Client: One histidine on a strand of my target, a bacterial IS200/IS605 family transposase, is touched by both chains of the starting antibody Fv.

The target sequence is MVLDKNTHSVFSINIHIVFCIKYRRKVLNDTISERLKDIFKKIAPKYDIILTDWEHDTDHIHMLIRMSPKTELSKFINAYKSASSRLIKKDFPSIKSMLWKESFWSRSYLAISVGGAPIEVVKKYIENQGKQR

The starting design is VH: EVQLVESGGGLVQPGGSLRLSCAASGYTFSDGIIHWVRQAPGKGLEWIGGIIPVMGASIFSPKFKGRFTISADTSKNTAYLQMNSLRAEDTAVYYCARSYYPNPFDYWGQGTLVTVSS VL: DIQMTQSPSSLSASVGDRVTITCRASSSSSYIYVHWYQQKPGKAPKLLIYSNNNLQSGVPSRFSGSRSGTDFTLTISSLQPEDFATYYCQQSSLTSFRRTFGQGTKVEIK

The two are predicted to dock like this:
């Protein structure tokens, strides 16, 4: 089933997020990206967030997530940016000289809804709900 | 009316570089993702990558990462494909197309031919 | 990466025939969407079916799409002269940014 649920709701909320390195400094490589992804996966469950895709370039990251209606997305983003910036500088101290004033993330970010489950899945779920008593 | 128009194709020697343009009109450019797709003569469609113009954020198929770059100029409603270190196998018609992830490519340009030949 | 294996690579048919083209995904994920495009010689691809089974505006109702497991099917119920073209499937999904096309199916007049 592509639908997510909790005690009181059924939902399918998928978000495309983009984070950029401050002033687009080209600091990301595969090793740093994997560490950032690991940190993401550790923090995200606390906010009912599942990471479903991760793609990086030298200066930005694309993330695809699923979340719940109660997810406080901006609080998650603040927590992740704070923790990941601190941990990456600790784990890879050499990047500090590549950063503008050791600032890792740009303050801005993109978050766009990318739709929900395919319509045939939603129709089947609705049909089956009428059969449950 | 949504329109996408590619330009900048032509004949180039192996090892050369070329920049293609995709001029967009009829919609709010920053709202869509622009994709590049190529088609070698007699062959199928191959996705190169895409860009979110408002963020200047691109994604590539692994095959093209490193040789090709995608950029956008939101003041000109134009996306670009920069191709470097071109090879004969890069000979193709290059299309741009619009989508909203994960939606289909609902509008396509007519394509621009790139020929890589000695 | 989700591979799309499209079959057949070509077929010959007569006006009025029922035509079926299949794309098989390498993944059984329910988050996969398949879109179908028609391409005529010298022209850009044109969207026919999006998200498995939704008919694009302006596309004749003889075109339909369906999914069964990992098999995605485009059907033309009664082939018309203007339908001789090459057809491509394309996957997208809620779990991957990457797009992949099937290899194409050329529909030729018999």
């Amino acid at each position: 089933m592509v639908l997510d649920k909790n005690t009181h709701s059924v939902f399918s909320i998928n978000i495309h997020i983009v984070f950029c390195i401050k002033y687009r400094r080209k600091v990301l490589n595969d090793t740093i990206s994997e560490r950032l992804k690991d940190i993401f996966k550790k923090i995200a469950p606390k906010y009912d967030i599942i990471l479903t895709d991760w793609e990086h370039d030298t200066d930005h990251i694309h993330m695809l997530i699923r979340m719940s209606p109660k997810t406080e997305l901006s609080k998650f983003i603040n927590a992740y940016k704070s923790a990941s910036s601190r941990l990456i500088k600790k784990d890879f101290p050499s990047i500090k000289s590549m950063l503008w004033k050791e600032s890792f993330w740009s303050r801005s970010y993109l978050a766009i809804s990318v739709g929900g489950a395919p319509i045939e899945v939603v129709k089947k779920y609705i049909e089956n709900q009428g059969k449950q008593r | 009316e949504v329109q996408l128009v590619e330009s900048g194709g032509g004949l180039v020697q192996p090892g050369g570089s070329l920049r293609l343009s995709c001029a967009a009109s009829g919609y709010t450019f920053s709202d869509g993702i622009i994709h590049w797709v190529r088609q070698a003569p007699g062959k199928g469609l191959e996705w190169i990558g895409g860009i979110i113009p408002v963020m200047g954020a691109s994604i590539f198929s692994p095959k093209f990462k490193g040789r090709f770059t995608i950029s956008a100029d939101t003041s000109k409603n134009t996306a670009y494909l920069q191709m470097n270190s071109l090879r004969a196998e890069d000979t193709a018609v290059y299309y741009c197309a619009r989508s909203y992830y994960p939606n289909p490519f609902d509008y396509w340009g007519q394509g621009t031919l790139v020929t890589v030949s000695s | 990466d989700i591979q799309m294996t499209q079959s057949p690579s070509s077929l010959s048919a007569s006006v009025g025939d029922r035509v079926t083209i299949t794309c098989r995904a390498s993944s059984s994920s329910s988050y996969i969407y398949v879109h179908w495009y028609q391409q005529k010689p010298g022209k850009a691809p044109k969207l026919l079916i999006y998200s498995n089974n939704n008919l694009q505006s302006g596309v004749p109702s003889r075109f339909s799409g369906s999914r069964s497991g990992t098999d995605f099917t485009l059907t033309i119920s009664s082939l018309q002269p203007e339908d001789f073209a090459t057809y491509y499937c394309q996957q997208s999904s809620l779990t991957s940014f990457r797009r992949t096309f099937g290899q194409g199916t050329k529909v030729e007049i018999k």

Consultant: That histidine is H62. Target residues take no prefix, while H: and L: mark the binder's heavy and light chains, each numbered sequentially. Every structure and binding effect here is computed, not measured.

Client: What does H:G56E do, in CDR-H2?

Consultant: The glycine makes a backbone hydrogen bond with R24. Predicted binding is essentially unchanged. Glutamate keeps that bond but forms no salt bridge, so the starting sequence remains the working design.

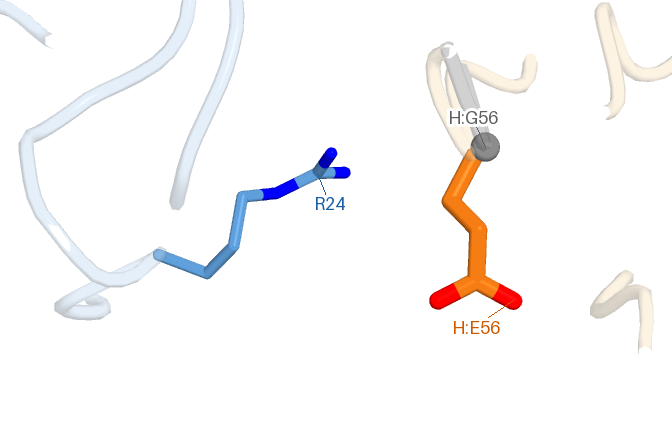
H:G56E beside R24, with the old side chain gray, the new one orange and target residues blue. Each close-up shows one of several predicted models, with close polar atoms joined by dashes; the description keeps to bonds found in a majority of the models.

Client: And H:S58R, in the same loop?

Consultant: The serine forms backbone hydrogen bonds with H60 and H62. This replacement is predicted to strengthen binding, and joins the working design. Arginine preserves those bonds, packs against D57 and H60, and makes salt bridges with D57 and D59. Reaching that acidic loop probably outweighs the like charge of nearby R24.

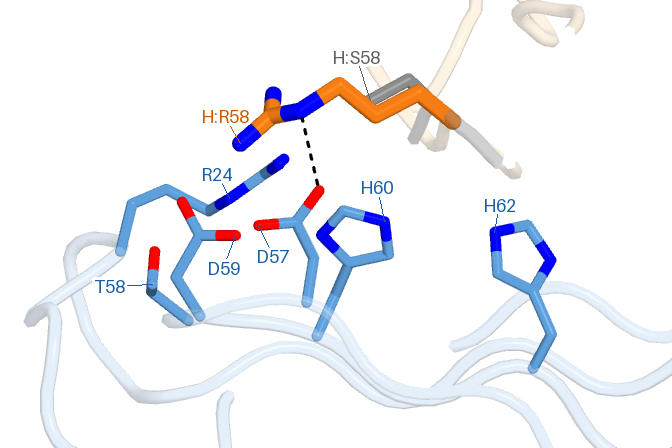
H:S58R with R24, D57, D59, H60 and H62.

Client: What about H:A57V with L:Y31L?

Consultant: The alanine rests on V18, while the CDR-L1 tyrosine packs and hydrogen-bonds with V2 and R66. The pair is expected to hurt and is dropped. Valine adds contact with H60 and H62, but leucine finds no lasting partner. Crowding or the lost tyrosine contacts could be responsible.

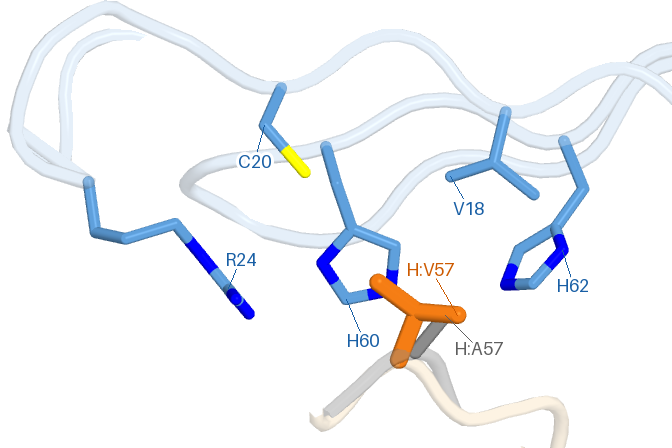
H:A57V with V18, C20, R24, H60 and H62.

Client: Suppose the mutant carries H:Y101V and L:N52E?

Consultant: The CDR-H3 tyrosine lies against V114, and the CDR-L2 asparagine hydrogen-bonds to E120. Together the replacements are predicted to weaken binding, so neither stays. Valine still reaches V114, but the bond to E120 disappears, as do light-chain contacts with V2. Glutamate may be repelled by E120, though the smaller valine could also contribute.

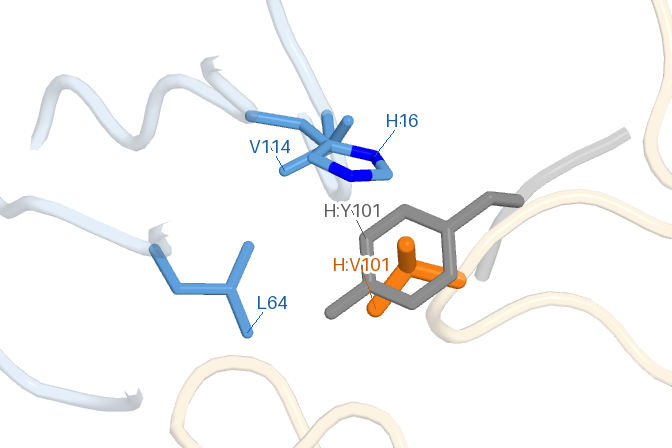
H:Y101V with H16, L64 and V114.

Client: How does H:I59S with L:F97W fare?

Consultant: The isoleucine touches E55 and H62. The phenylalanine, in CDR-L3, nestles among H16, D53, E55, H62, M63 and L64, with a backbone hydrogen bond to D53. This mutant is expected to hurt badly and is discarded. No reliable binding arrangement emerges. Tryptophan may be too bulky, or serine too small and polar to cover H62.

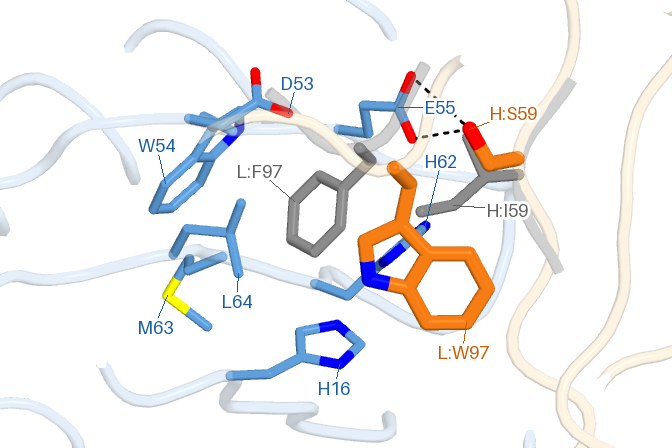
L:F97W and H:I59S with H16, D53, E55, H62 and L64.

Client: What does H:G56E do now that H:R58 is present?

Consultant: The glycine still bonds to R24 through the backbone. No real change in binding is predicted, and the working design stands. Glutamate retains the bond, which needs no particular side chain, while H:R58 loses its packing on D57 and L:L94 on V114.

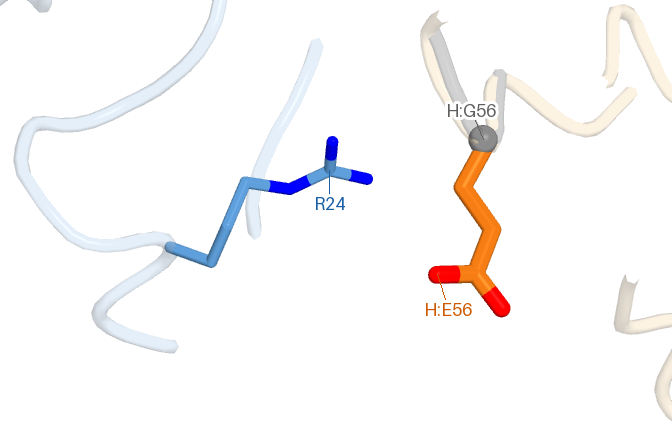
H:G56E beside R24.

Client: And H:A57L together with H:R58N?

Consultant: The alanine sits on V18, and the arginine pairs with D57 and D59 besides contacting H60 and H62. The combination is predicted to weaken binding sharply, so it is rejected. The complex cannot be placed with confidence. Asparagine gives up the positive charge and leucine may crowd the strands, but their effects cannot be separated.

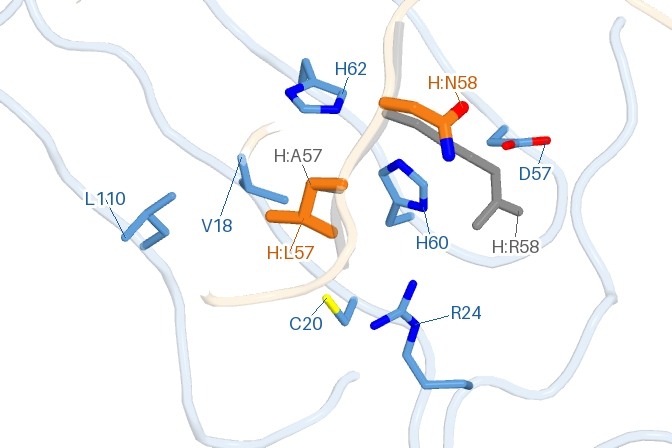
H:R58N and H:A57L with V18, R24, D57, H60 and H62.

Client: What if H:I33M accompanies H:G56E?

Consultant: The isoleucine, in CDR-H1, has no persistent target contact, and the glycine has its bond to R24. This pair is expected to help, and both enter the working design. Methionine makes no persistent contact either, and glutamate keeps the same bond. Elsewhere, L:L94 gains a backbone hydrogen bond to T52, while some packing on D57 and V2 goes. Since H:G56E alone was neutral, methionine or the combination may act indirectly; the contacts give no clear explanation.

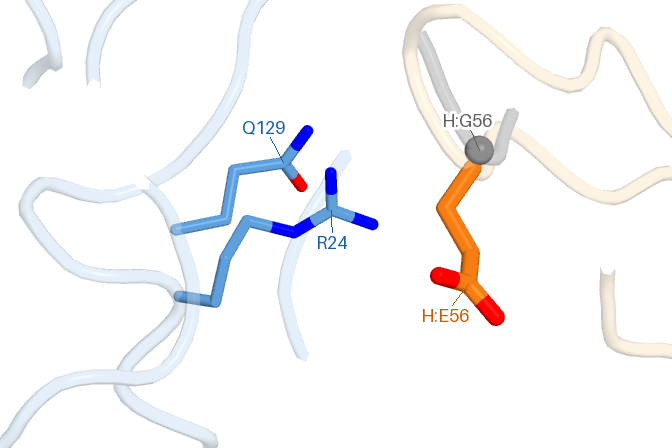
H:G56E with R24 and Q129.

Client: What happens with L:Y31Q?

Consultant: By now the tyrosine packs only against R66. Predicted binding stays about level, and the replacement is not adopted. Glutamine holds on to nothing on the target, suggesting that the R66 contact is worth little in this design.

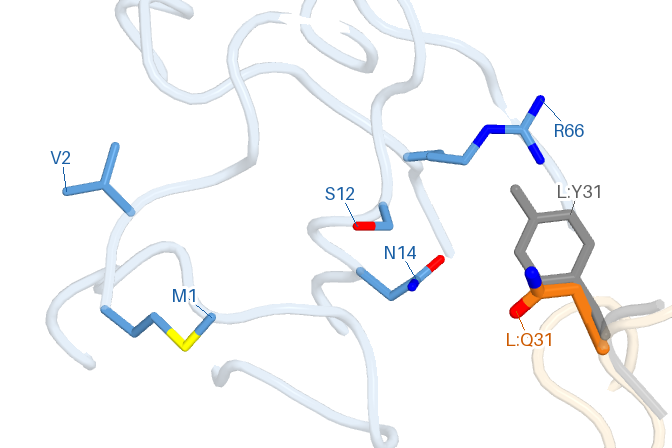
L:Y31Q with V2, S12, N14 and R66.

Client: And L:F97P?

Consultant: The ring occupies its site between H16, H62, L64 and their neighbors, and the backbone bonds to D53. Proline is expected to hurt severely, so phenylalanine stays. Only the L64 contact survives, and L:L94 loses its bond to T52. Proline is probably too small to fill the site, and it has no backbone NH to donate a hydrogen bond.

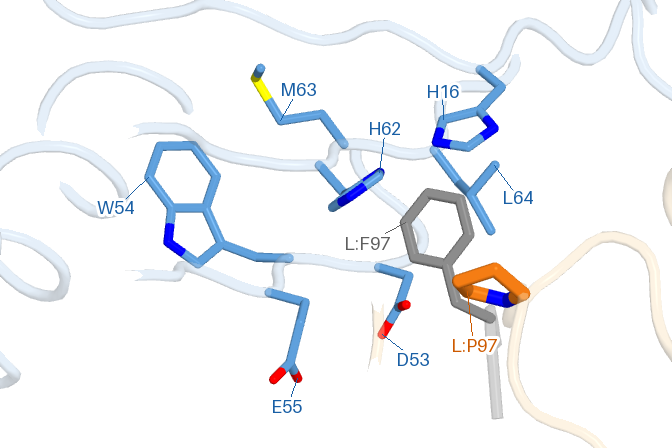
L:F97P with H16, D53, E55, H62, M63 and L64.

Client: How about H:A57F?

Consultant: The alanine's methyl group lies against V18. This replacement is predicted to weaken binding greatly and is not kept. The binder shifts, and the ring lands on H16 and H62. H:E56 gains a salt bridge with R24, but H:M55 loses its hold on R24 and Y109, and H:I52 leaves L110. Space here seems tight, consistent with the valine and leucine mutants.

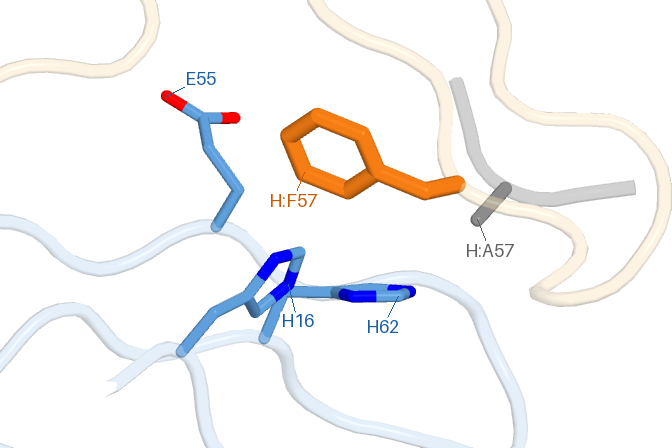
H:A57F with H16, E55 and H62, the old binder laid onto the new pose.

Client: What comes of H:P102L with L:Y31S?

Consultant: The CDR-H3 proline only grazes V114 and G115, and the tyrosine leans on R66. The mutant is predicted to strengthen binding and becomes the working design. Leucine packs on L64 and V114, H:Y101 moves from V114 to I112, and H:A57 picks up H60. Serine has no stable contact. Better coverage of the hydrophobic patch is a plausible reason, although neither replacement is tested alone.

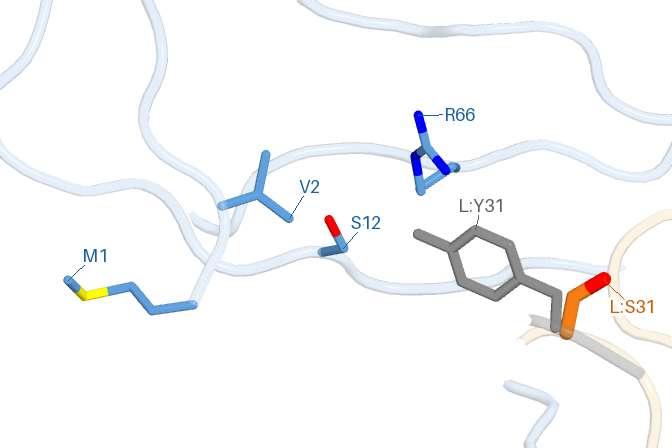
L:Y31S with M1, V2, S12 and R66.

Client: And next door, H:N103D?

Consultant: The asparagine just brushes G115 and P118. Aspartate is expected to make little difference and is left out. It has no steady partner, and those target residues offer no charge to pair with.

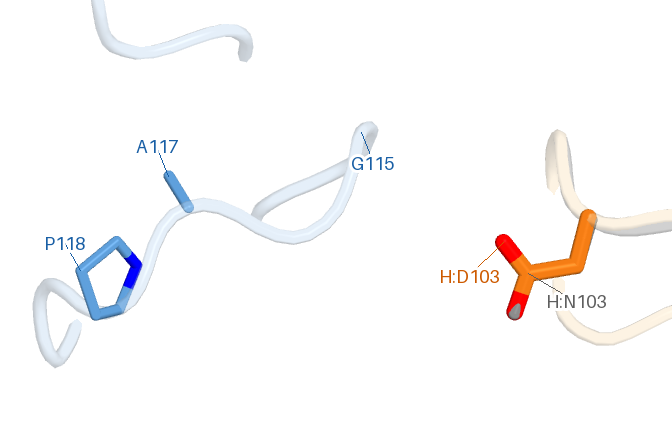
H:N103D with G115, A117 and P118.

Client: What about H:D31E with H:R58L?

Consultant: The CDR-H1 aspartate forms a salt bridge with K124, and the arginine does so with D57 and D59. A large predicted weakening of binding rules this mutant out. Glutamate keeps the K124 bridge. Leucine keeps the backbone bonds and H60 packing but cannot pair with the aspartates, and L:L94 loses its bond to T52. The missing positive charge is the likelier cause, though it is not isolated here.

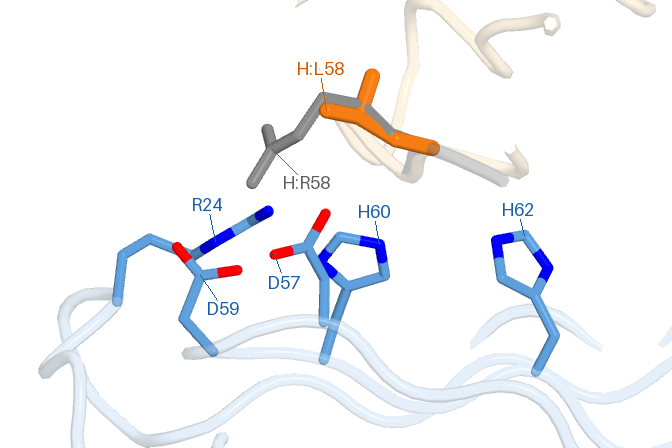
H:R58L with R24, D57, D59, H60 and H62.

Client: Which design comes out best overall?

Consultant: The one carrying H:I33M, H:G56E, H:S58R, H:P102L and L:Y31S. It is predicted to bind far more strongly than the start, with a confidently modelled interface.

Its sequence is VH: EVQLVESGGGLVQPGGSLRLSCAASGYTFSDGMIHWVRQAPGKGLEWIGGIIPVMEARIFSPKFKGRFTISADTSKNTAYLQMNSLRAEDTAVYYCARSYYLNPFDYWGQGTLVTVSS VL: DIQMTQSPSSLSASVGDRVTITCRASSSSSSIYVHWYQQKPGKAPKLLIYSNNNLQSGVPSRFSGSRSGTDFTLTISSLQPEDFATYYCQQSSLTSFRRTFGQGTKVEIK

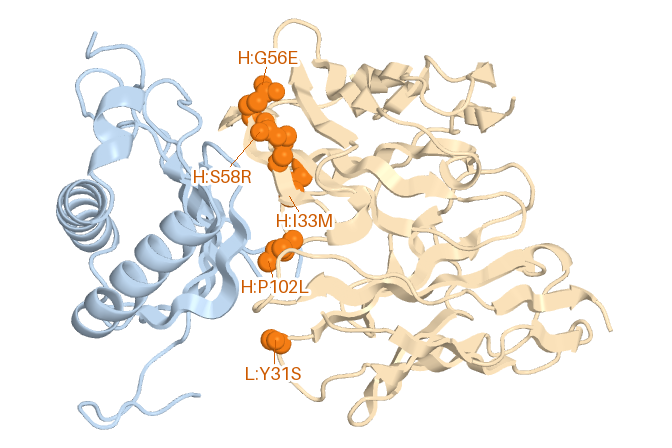
The final complex, with the target pale blue, the binder pale orange and side chains that differ from the start as orange spheres.

Client: So what does this target want from a binder?

Consultant: The predictions favor hydrophobic coverage of its strands, with complementary charges around them. That means phenylalanine at L:97 against H16, H62 and L64, and arginine at H:58 reaching D57 and D59 while its backbone bonds to H60 and H62. Alanine suits H:57, over V18. The best design also places H:L102 on L64 and V114, H:M55 on V18, Y109 and L110, H:I59 on H62, and an acidic H:31 beside K124.

The predictions argue against bulk at H:57, proline at L:97 and, from paired replacements only, tryptophan at L:97 or losing the charge at H:58. Adding an acid without a salt-bridge partner, as at H:56 or H:103, is expected to gain nothing by itself.